# Side-chain substitutions in a minibinder against an ABM domain-containing protein

The target was an ABM domain-containing protein.

Target sequence: MIAVIFEVVPYLGERHHYLDLAGKLRAELETIDGFISIERFESLSSRGKILSLSFWRDEAAVKEWRNREAHRAAQKAGRGTVFADYRLRIAHVVRDYGMNERDEAPADSLMVHDGPRTVKPSDD

Starting binder sequence: MTADELLKELNDILHKVMILAKQSKSPRKKERQSELAAAVMIHAEFGVDDEEGYAQVRRLIREGYELYAELKEELGQ

This is the structural model for those sequences.
């Protein structure tokens, strides 16, 4: 699983163009085989800074979206913006787990949360 | 030239275009600026690391310079 971690500072007054285009592209993004999820967050400490966090099966899925849709997305949306600053990190997800999704949790964390009694009865 | 250098050049030329396009009386040139800016959003957010991506960004840079020249002519600059 690949995480795409994009920090961006749009120019003053241009933030809504970024978010509007992102919203218009969502339906097409969801058609990409290997797209998992995307969400955008505002920085609490850096006013005007946005984090875009997306998850993908593999880098091939990211490449398909990037290369196929870049020019077409521009024509369809009719709006975009340039950036005062940005930073991109593409990372492998080493482990993926949550409060309720425990399959990839560290073994010592499993003993704290699930305990042997709450694990499915053995079919050993 | 690296992907980061190409994206920086693209973003820089499109910023100059955006400034002039705000003064333009041409709805068509304003639309062209918006379309180019939307393309930079995709390449900046999702990366450029293959020959197809490099070719797309180089084309967008060329289109940016062309639009910049057209805007400068319109505005008498």
């Amino acid at each position: 699983m690949i995480a795409v971690i994009f920090e961006v500072v749009p120019y003053l007054g241009e933030r809504h163009h970024y978010l509007d285009l992102a919203g218009k592209l969502r339906a097409e993004l969801e058609t990409i085989d290997g797209f998992i999820s995307i969400e955008r967050f505002e920085s609490l400490s850096s006013r005007g800074k946005i984090l875009s966090l997306s998850f993908w099966r593999d880098e091939a899925a990211v490449k398909e979206w990037r290369n196929r849709e870049a020019h077409r997305a521009a024509q369809k949306a009719g709006r975009g913006t340039v950036f005062a600053d940005y930073r991109l990190r593409i990372a492998h997800v080493v482990r993926d787990y949550g409060m309720n999704e425990r399959d990839e949790a560290p073994a010592d964390s499993l003993m704290v949360h699930d305990g042997p009694r709450t694990v499915k009865p053995s079919d050993d | 030239m690296t992907a980061d250098e190409l994206l920086k050049e693209l973003n820089d030329i499109l910023h100059k275009v955006m400034i002039l396009a705000k003064q333009s009386k041409s709805p068509r040139k304003k639309e062209r600026q918006s379309e180019l800016a939307a393309a930079v959003m995709i390449h900046a957010e999702f990366g450029v690391d293959d020959e197809e991506g490099y070719a797309q960004v180089r084309r967008l840079i060329r289109e940016g310079y062309e639009l910049y020249a057209e805007l400068k002519e319109e505005l008498g600059q």

All structures and binding outcomes described here were computed, not measured.

## Helix 3 and the end of helix 2

The first variant, Q56→S in binder helix 3, was predicted to leave affinity about unchanged. Glutamine had hydrogen-bonded to the backbone of target N67, whereas the shorter serine only grazed target A70. That bond therefore seemed dispensable, and the starting design remained the current lead.

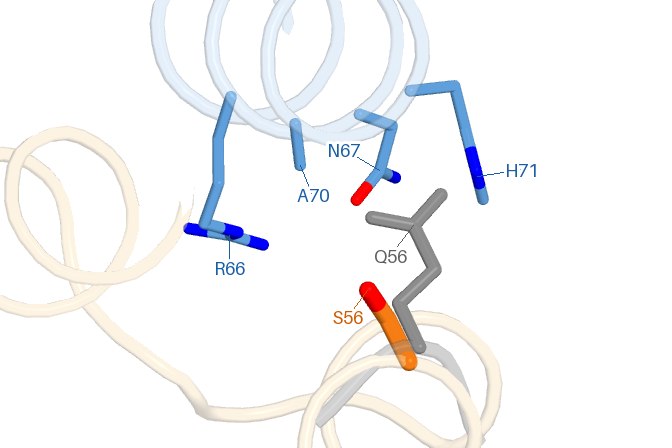
Q56→S near target R66, N67, A70 and H71, with the old side chain gray, the new one orange and target residues blue. Throughout, dashed lines are the polar contacts of just the one model drawn; a bond that most other predictions lack is treated as absent in the text.

A44→R, in helix 2, was expected to reduce affinity greatly. Alanine had nestled against the aromatic target residues F6, F83 and Y86, but the arginine could not be placed reliably. A long, charged side chain probably did not fit among those rings, and alanine stayed.

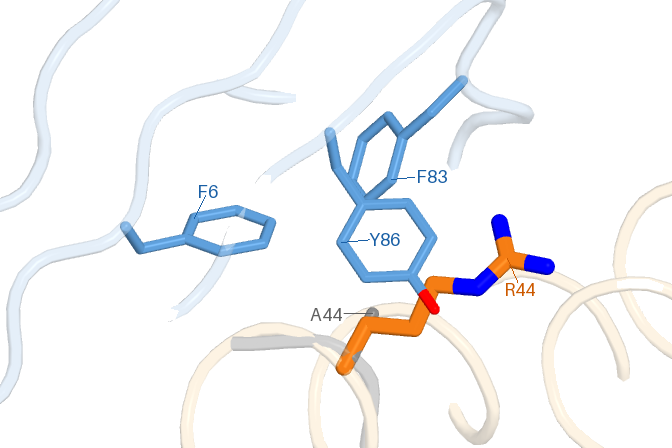
A44→R beside target F6, F83 and Y86.

The helix 2 pair E35→R/H43→N was predicted to bind more tightly. Glutamate had rested on target A74 and histidine on target A70; arginine found no stable partner, and asparagine only brushed target R66. Binder I42 gained packing against target L25, while binder E52 lost its packing on target N67. These contacts did not explain the gain, and neither substitution was tested alone. Both were carried forward.

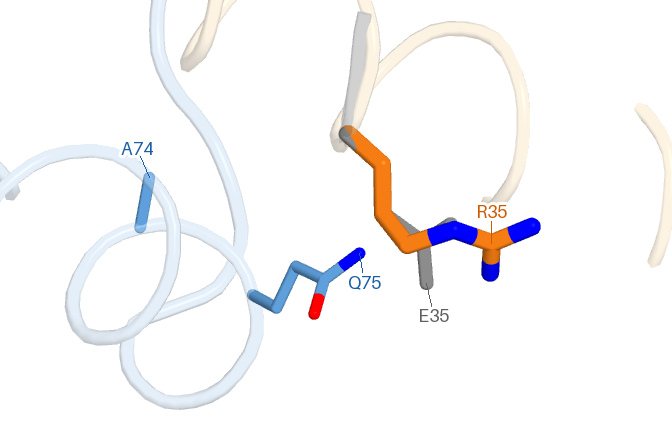
E35→R beside target A74 and Q75.

G47→L, in the loop after helix 2, was predicted to bind more weakly than the current lead. The glycine backbone had hydrogen-bonded to target R66, whereas leucine made only glancing contact with target R66, L88 and I90. Binder V40 and A44 also lost some packing, and binder D49 lost its salt bridge to target R66. Glycine, which may permit a turn that leucine distorts, was retained.

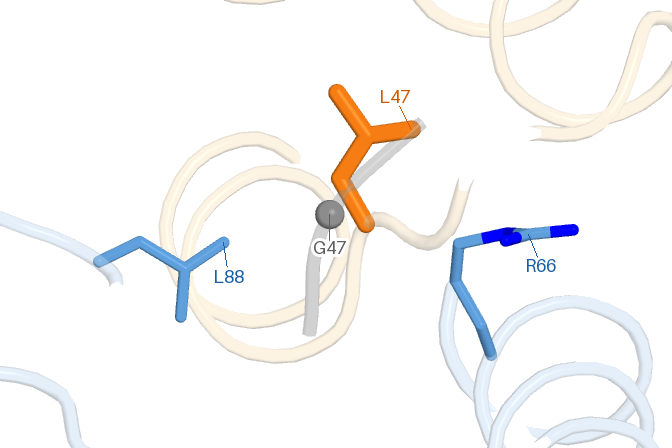
G47→L near target R66 and L88.

E45→Q, in helix 2, was expected to reduce affinity sharply. Glutamate had packed against target F6, hydrogen-bonded to target Y18 and S52, and formed a salt bridge with target R40. Glutamine preserved only the F6 and S52 contacts. Because the two side chains are nearly the same size, the result pointed to the charged carboxylate and its polar network, and E45 was kept.

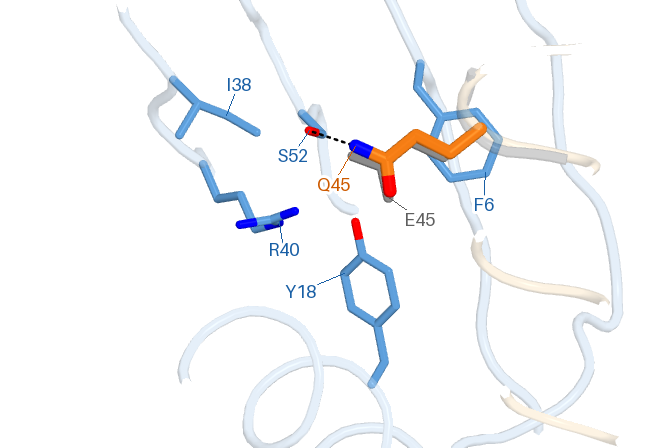
E45→Q among target F6, Y18, I38, R40 and S52.

## Along the target loop from R79 to F83

Q33→Y, earlier in helix 2, was expected to enhance affinity. Glutamine had made no lasting contact, while tyrosine lightly touched target T81 and V82. The ring may have helped cover this loop, although the contacts were a thin explanation, since binder M18 and A44 lost packing on target V82 and F83, respectively. Y33 joined the current lead.

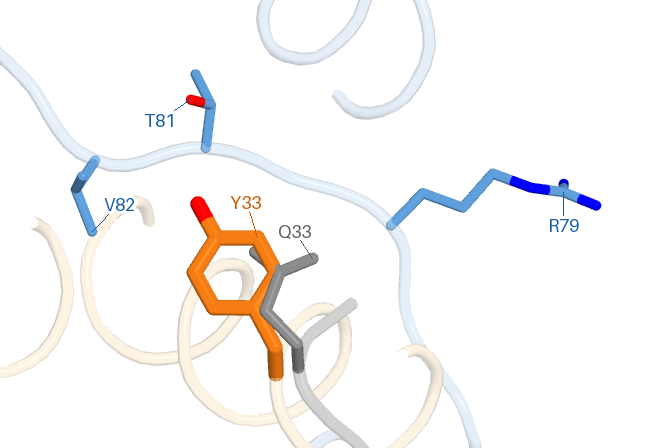
Q33→Y beside target R79, T81 and V82.

The variant Y33→R/Q56→E was predicted to bind far more weakly. Arginine put a positive charge near target R79, while glutamate settled against target A70, which glutamine had only skimmed. In helix 1, binder H15 lost its hydrogen bond to target Y11, and binder M18 and K22 lost their contacts with target E14. Charge repulsion was a plausible cause, but the two effects could not be separated. Neither substitution was kept.

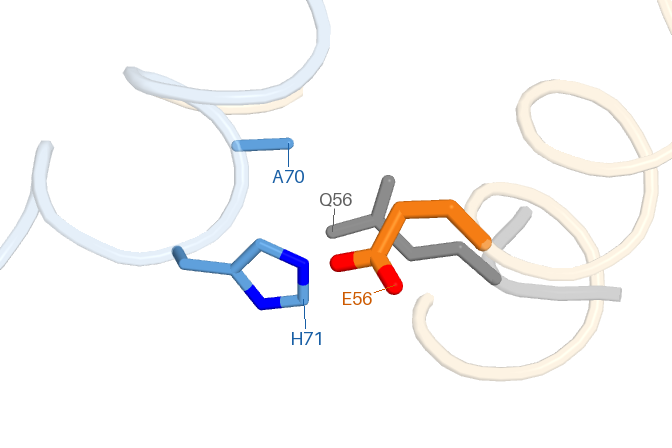
Q56→E beside target A70 and H71.

With V40→F in helix 2, the design was predicted to bind more tightly. Valine had scarcely reached target V82 and F83, and phenylalanine packed against both. Binder M18, M41 and E45 also gained packing, though binder A44 and D50 each lost a contact. The larger hydrophobic side chain probably filled space that valine left open, and this variant became the current lead.

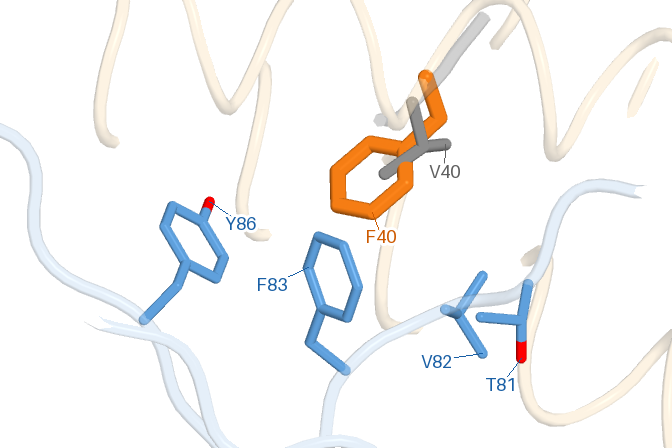
V40→F near target T81, V82, F83 and Y86.

## Helix 3 opposite target R66 and N67

G53→L made little difference to predicted affinity. Leucine packed against target R66, which glycine had hardly touched, but that arginine lost its hydrogen bond to binder G47 and its salt bridge to binder D49. New packing, including that of binder V48 on target E59 and V62, may have offset the lost polar contacts. The substitution was not adopted.

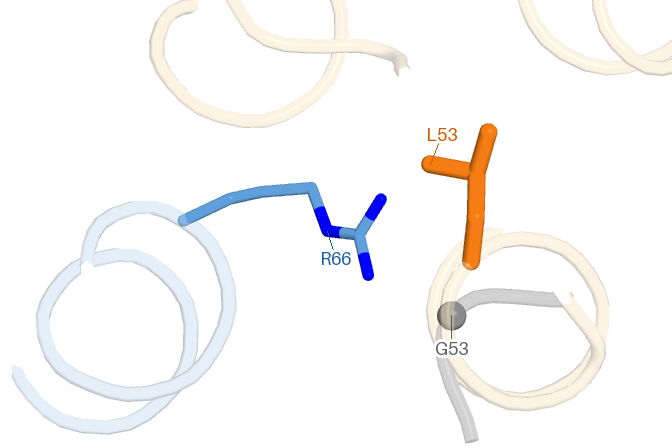
G53→L beside target R66.

The E52→N variant was expected to bind about as well as the current lead. Asparagine turned a marginal contact with target N67 into a hydrogen bond. Such a bond can add little when it merely replaces bonds to water, which may have been the case here. Glutamate stayed.

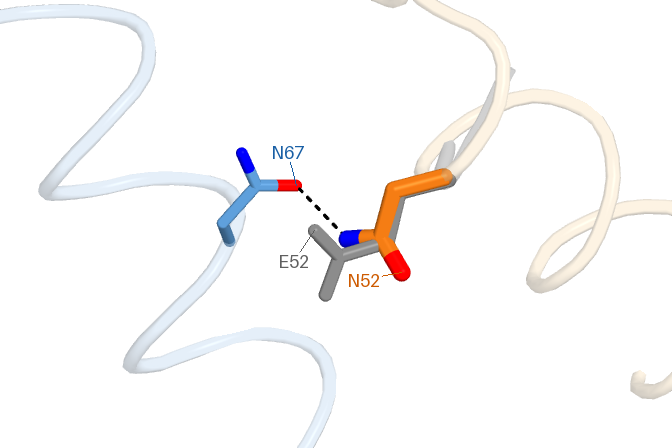
E52→N beside target N67.

## The binding face of helices 1 and 2

Y33→F left modelled affinity essentially level. Tyrosine had lightly touched target G80, T81 and V82, while phenylalanine brushed only G80. The hydroxyl thus appeared unnecessary, suggesting that any benefit at this position came from the aromatic ring. The current lead kept tyrosine.

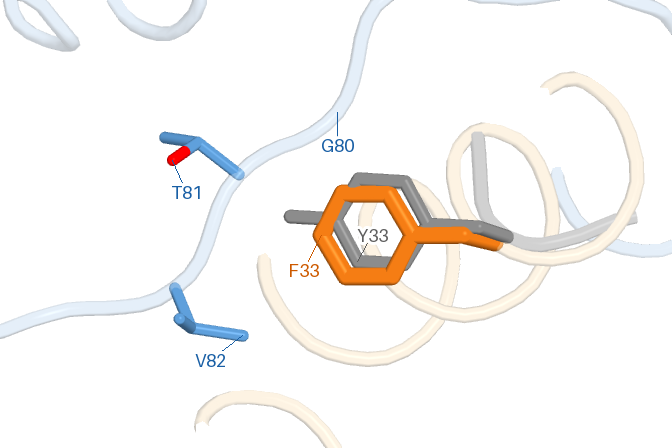
Y33→F near target G80, T81 and V82.

H15→I/E45→W was expected to reduce affinity severely. Isoleucine preserved histidine's packing on target Y11 and V82 but lost the hydrogen bond to Y11. Tryptophan lay against target F6, A22 and L25, giving up the polar bonds to target Y18, R40 and S52. Given the earlier glutamine result, losing the carboxylate was the likelier cause, although position 15 may have contributed. The pair was dropped.

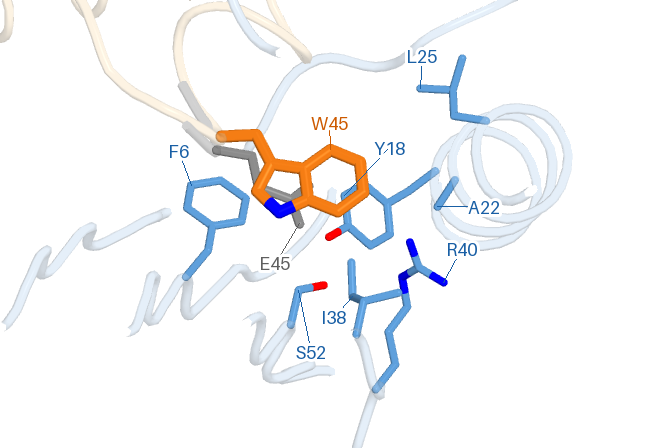
E45→W among target F6, Y18, A22, L25, I38, R40 and S52.

For A38→S, the model predicted no real change in binding. Alanine had sat loosely near target L21, A73, G78 and G80, and serine added a hydrogen bond to the G80 backbone. The cost of removing water from the hydroxyl may have cancelled that gain, and alanine remained.

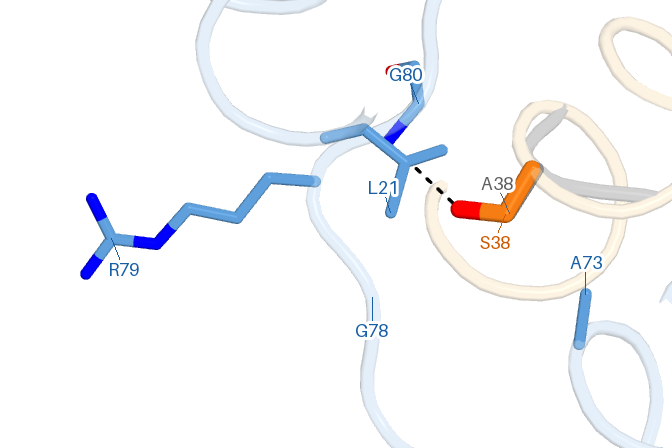
A38→S near target L21, A73, G78, R79 and G80.

One position earlier, A37→Q was predicted to make binding much weaker. Glutamine kept alanine's packing on target G80 and T81 and added a hydrogen bond to the G80 backbone, so the local contacts did not explain the loss. Elsewhere, binder K22 came close to the like-charged target R79, and binder R35, I42 and F46 each lost a packing partner. The extra bulk may have shifted the binder, and alanine was retained.

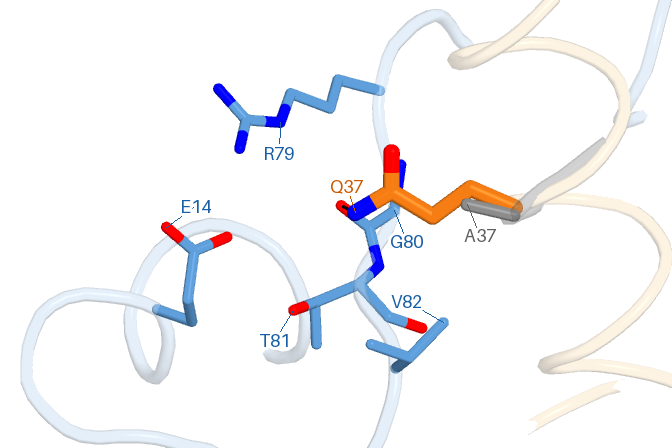
A37→Q near target E14, R79, G80, T81 and V82.

F46→V, at the end of helix 2, made the design less likely to bind, by the model. Phenylalanine had packed against target W56, V62, W65 and R66; valine held the last three but no longer reached W56. Hydrophobic character alone seemed insufficient without the ring's size, so F46 stayed.

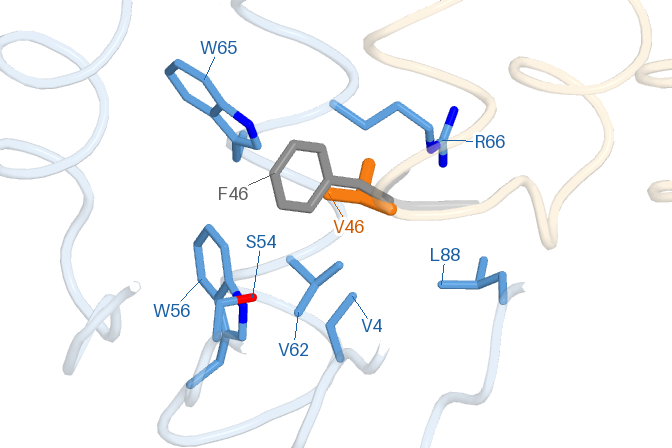
F46→V among target V4, S54, W56, V62, W65, R66 and L88.

## Polar positions on helices 2 and 3

S34→E/Q56→E was expected to have little net effect on affinity. Serine had only skirted the target loop, whereas E34 formed a salt bridge with target R79 and a backbone hydrogen bond with target G80. At position 56, glutamate gave up the packing and hydrogen bond that glutamine now made with target A70. The changes may have cancelled, or each may have mattered little. Neither was carried forward.

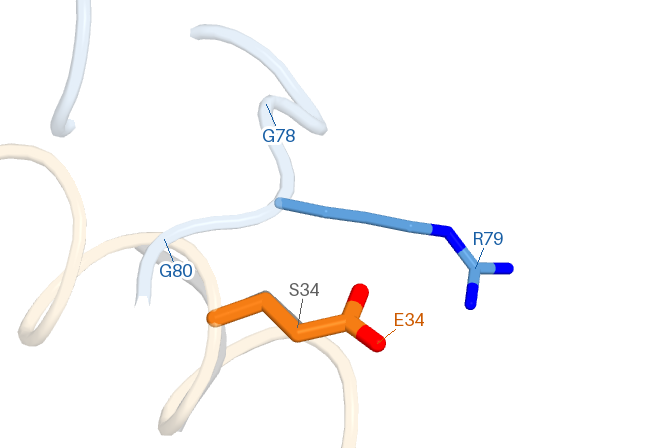
S34→E beside target G78, R79 and G80.

E52→T was predicted to bind much like the current lead, which it did not replace. Threonine, like glutamate, made only slight contact with target N67. Together with the asparagine variant, this suggested that position 52 contributed little and accepted various polar side chains.

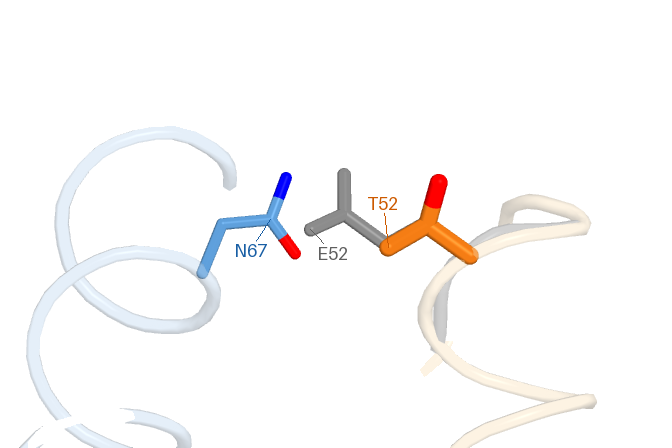
E52→T beside target N67.

## The tip of helix 2

The variant E45→L/F46→W was predicted to bind far more weakly. Leucine lost glutamate's whole polar network and merely grazed target L88. Tryptophan kept target V62 and R66 but lost W56 and W65, and binder H15, M18 and M41 also lost packing. The missing carboxylate fitted the other results at position 45, while tryptophan's own effect remained unknown. The pair was discarded.

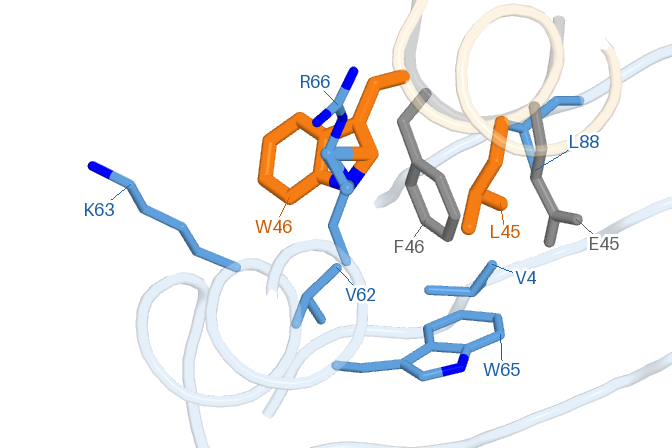
E45→L/F46→W, with the old binder laid onto the new pose, near target V4, V62, K63, W65, R66 and L88.

## The whole interface

The best design overall carried Q33→Y/E35→R/V40→F/H43→N and was predicted to bind far more tightly than the starting design.

Final binder sequence: MTADELLKELNDILHKVMILAKQSKSPRKKERYSRLAAAFMINAEFGVDDEEGYAQVRRLIREGYELYAELKEELGQ

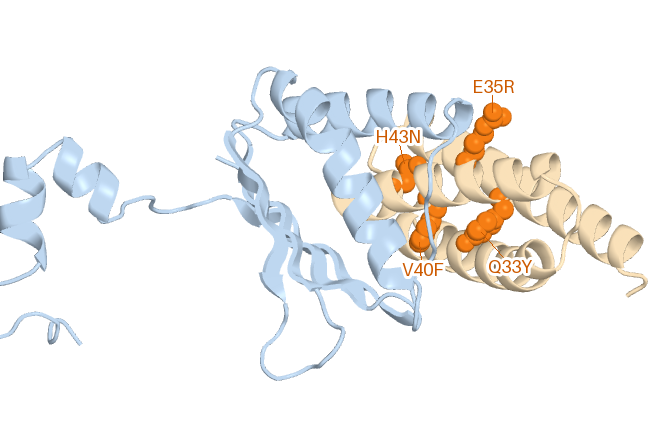
The final complex, with the target pale blue, the binder pale orange and side chains that differ from the start as orange spheres.

The predictions favored an interface built on binder helix 2. Its clearest requirement was glutamate at 45, bonded to target Y18, R40 and S52. Phenylalanine was preferred over valine both at 46, reaching target W56, and at 40, covering target V82 and F83. Position 33 suited either tyrosine or phenylalanine, and R35 with N43 was favored as a pair. Binder M41 packed broadly, and helix 1 held target Y11, E14 and V82, though none of these contacts was tested in isolation.

The predictions also favored keeping small residues at binder A37, A44 and G47. They argued against adding bulk there, against removing the charge at 45 and, less certainly, against placing a positive charge near target R79. Extra hydrogen bonds from positions 38 and 52 brought no predicted gain in affinity.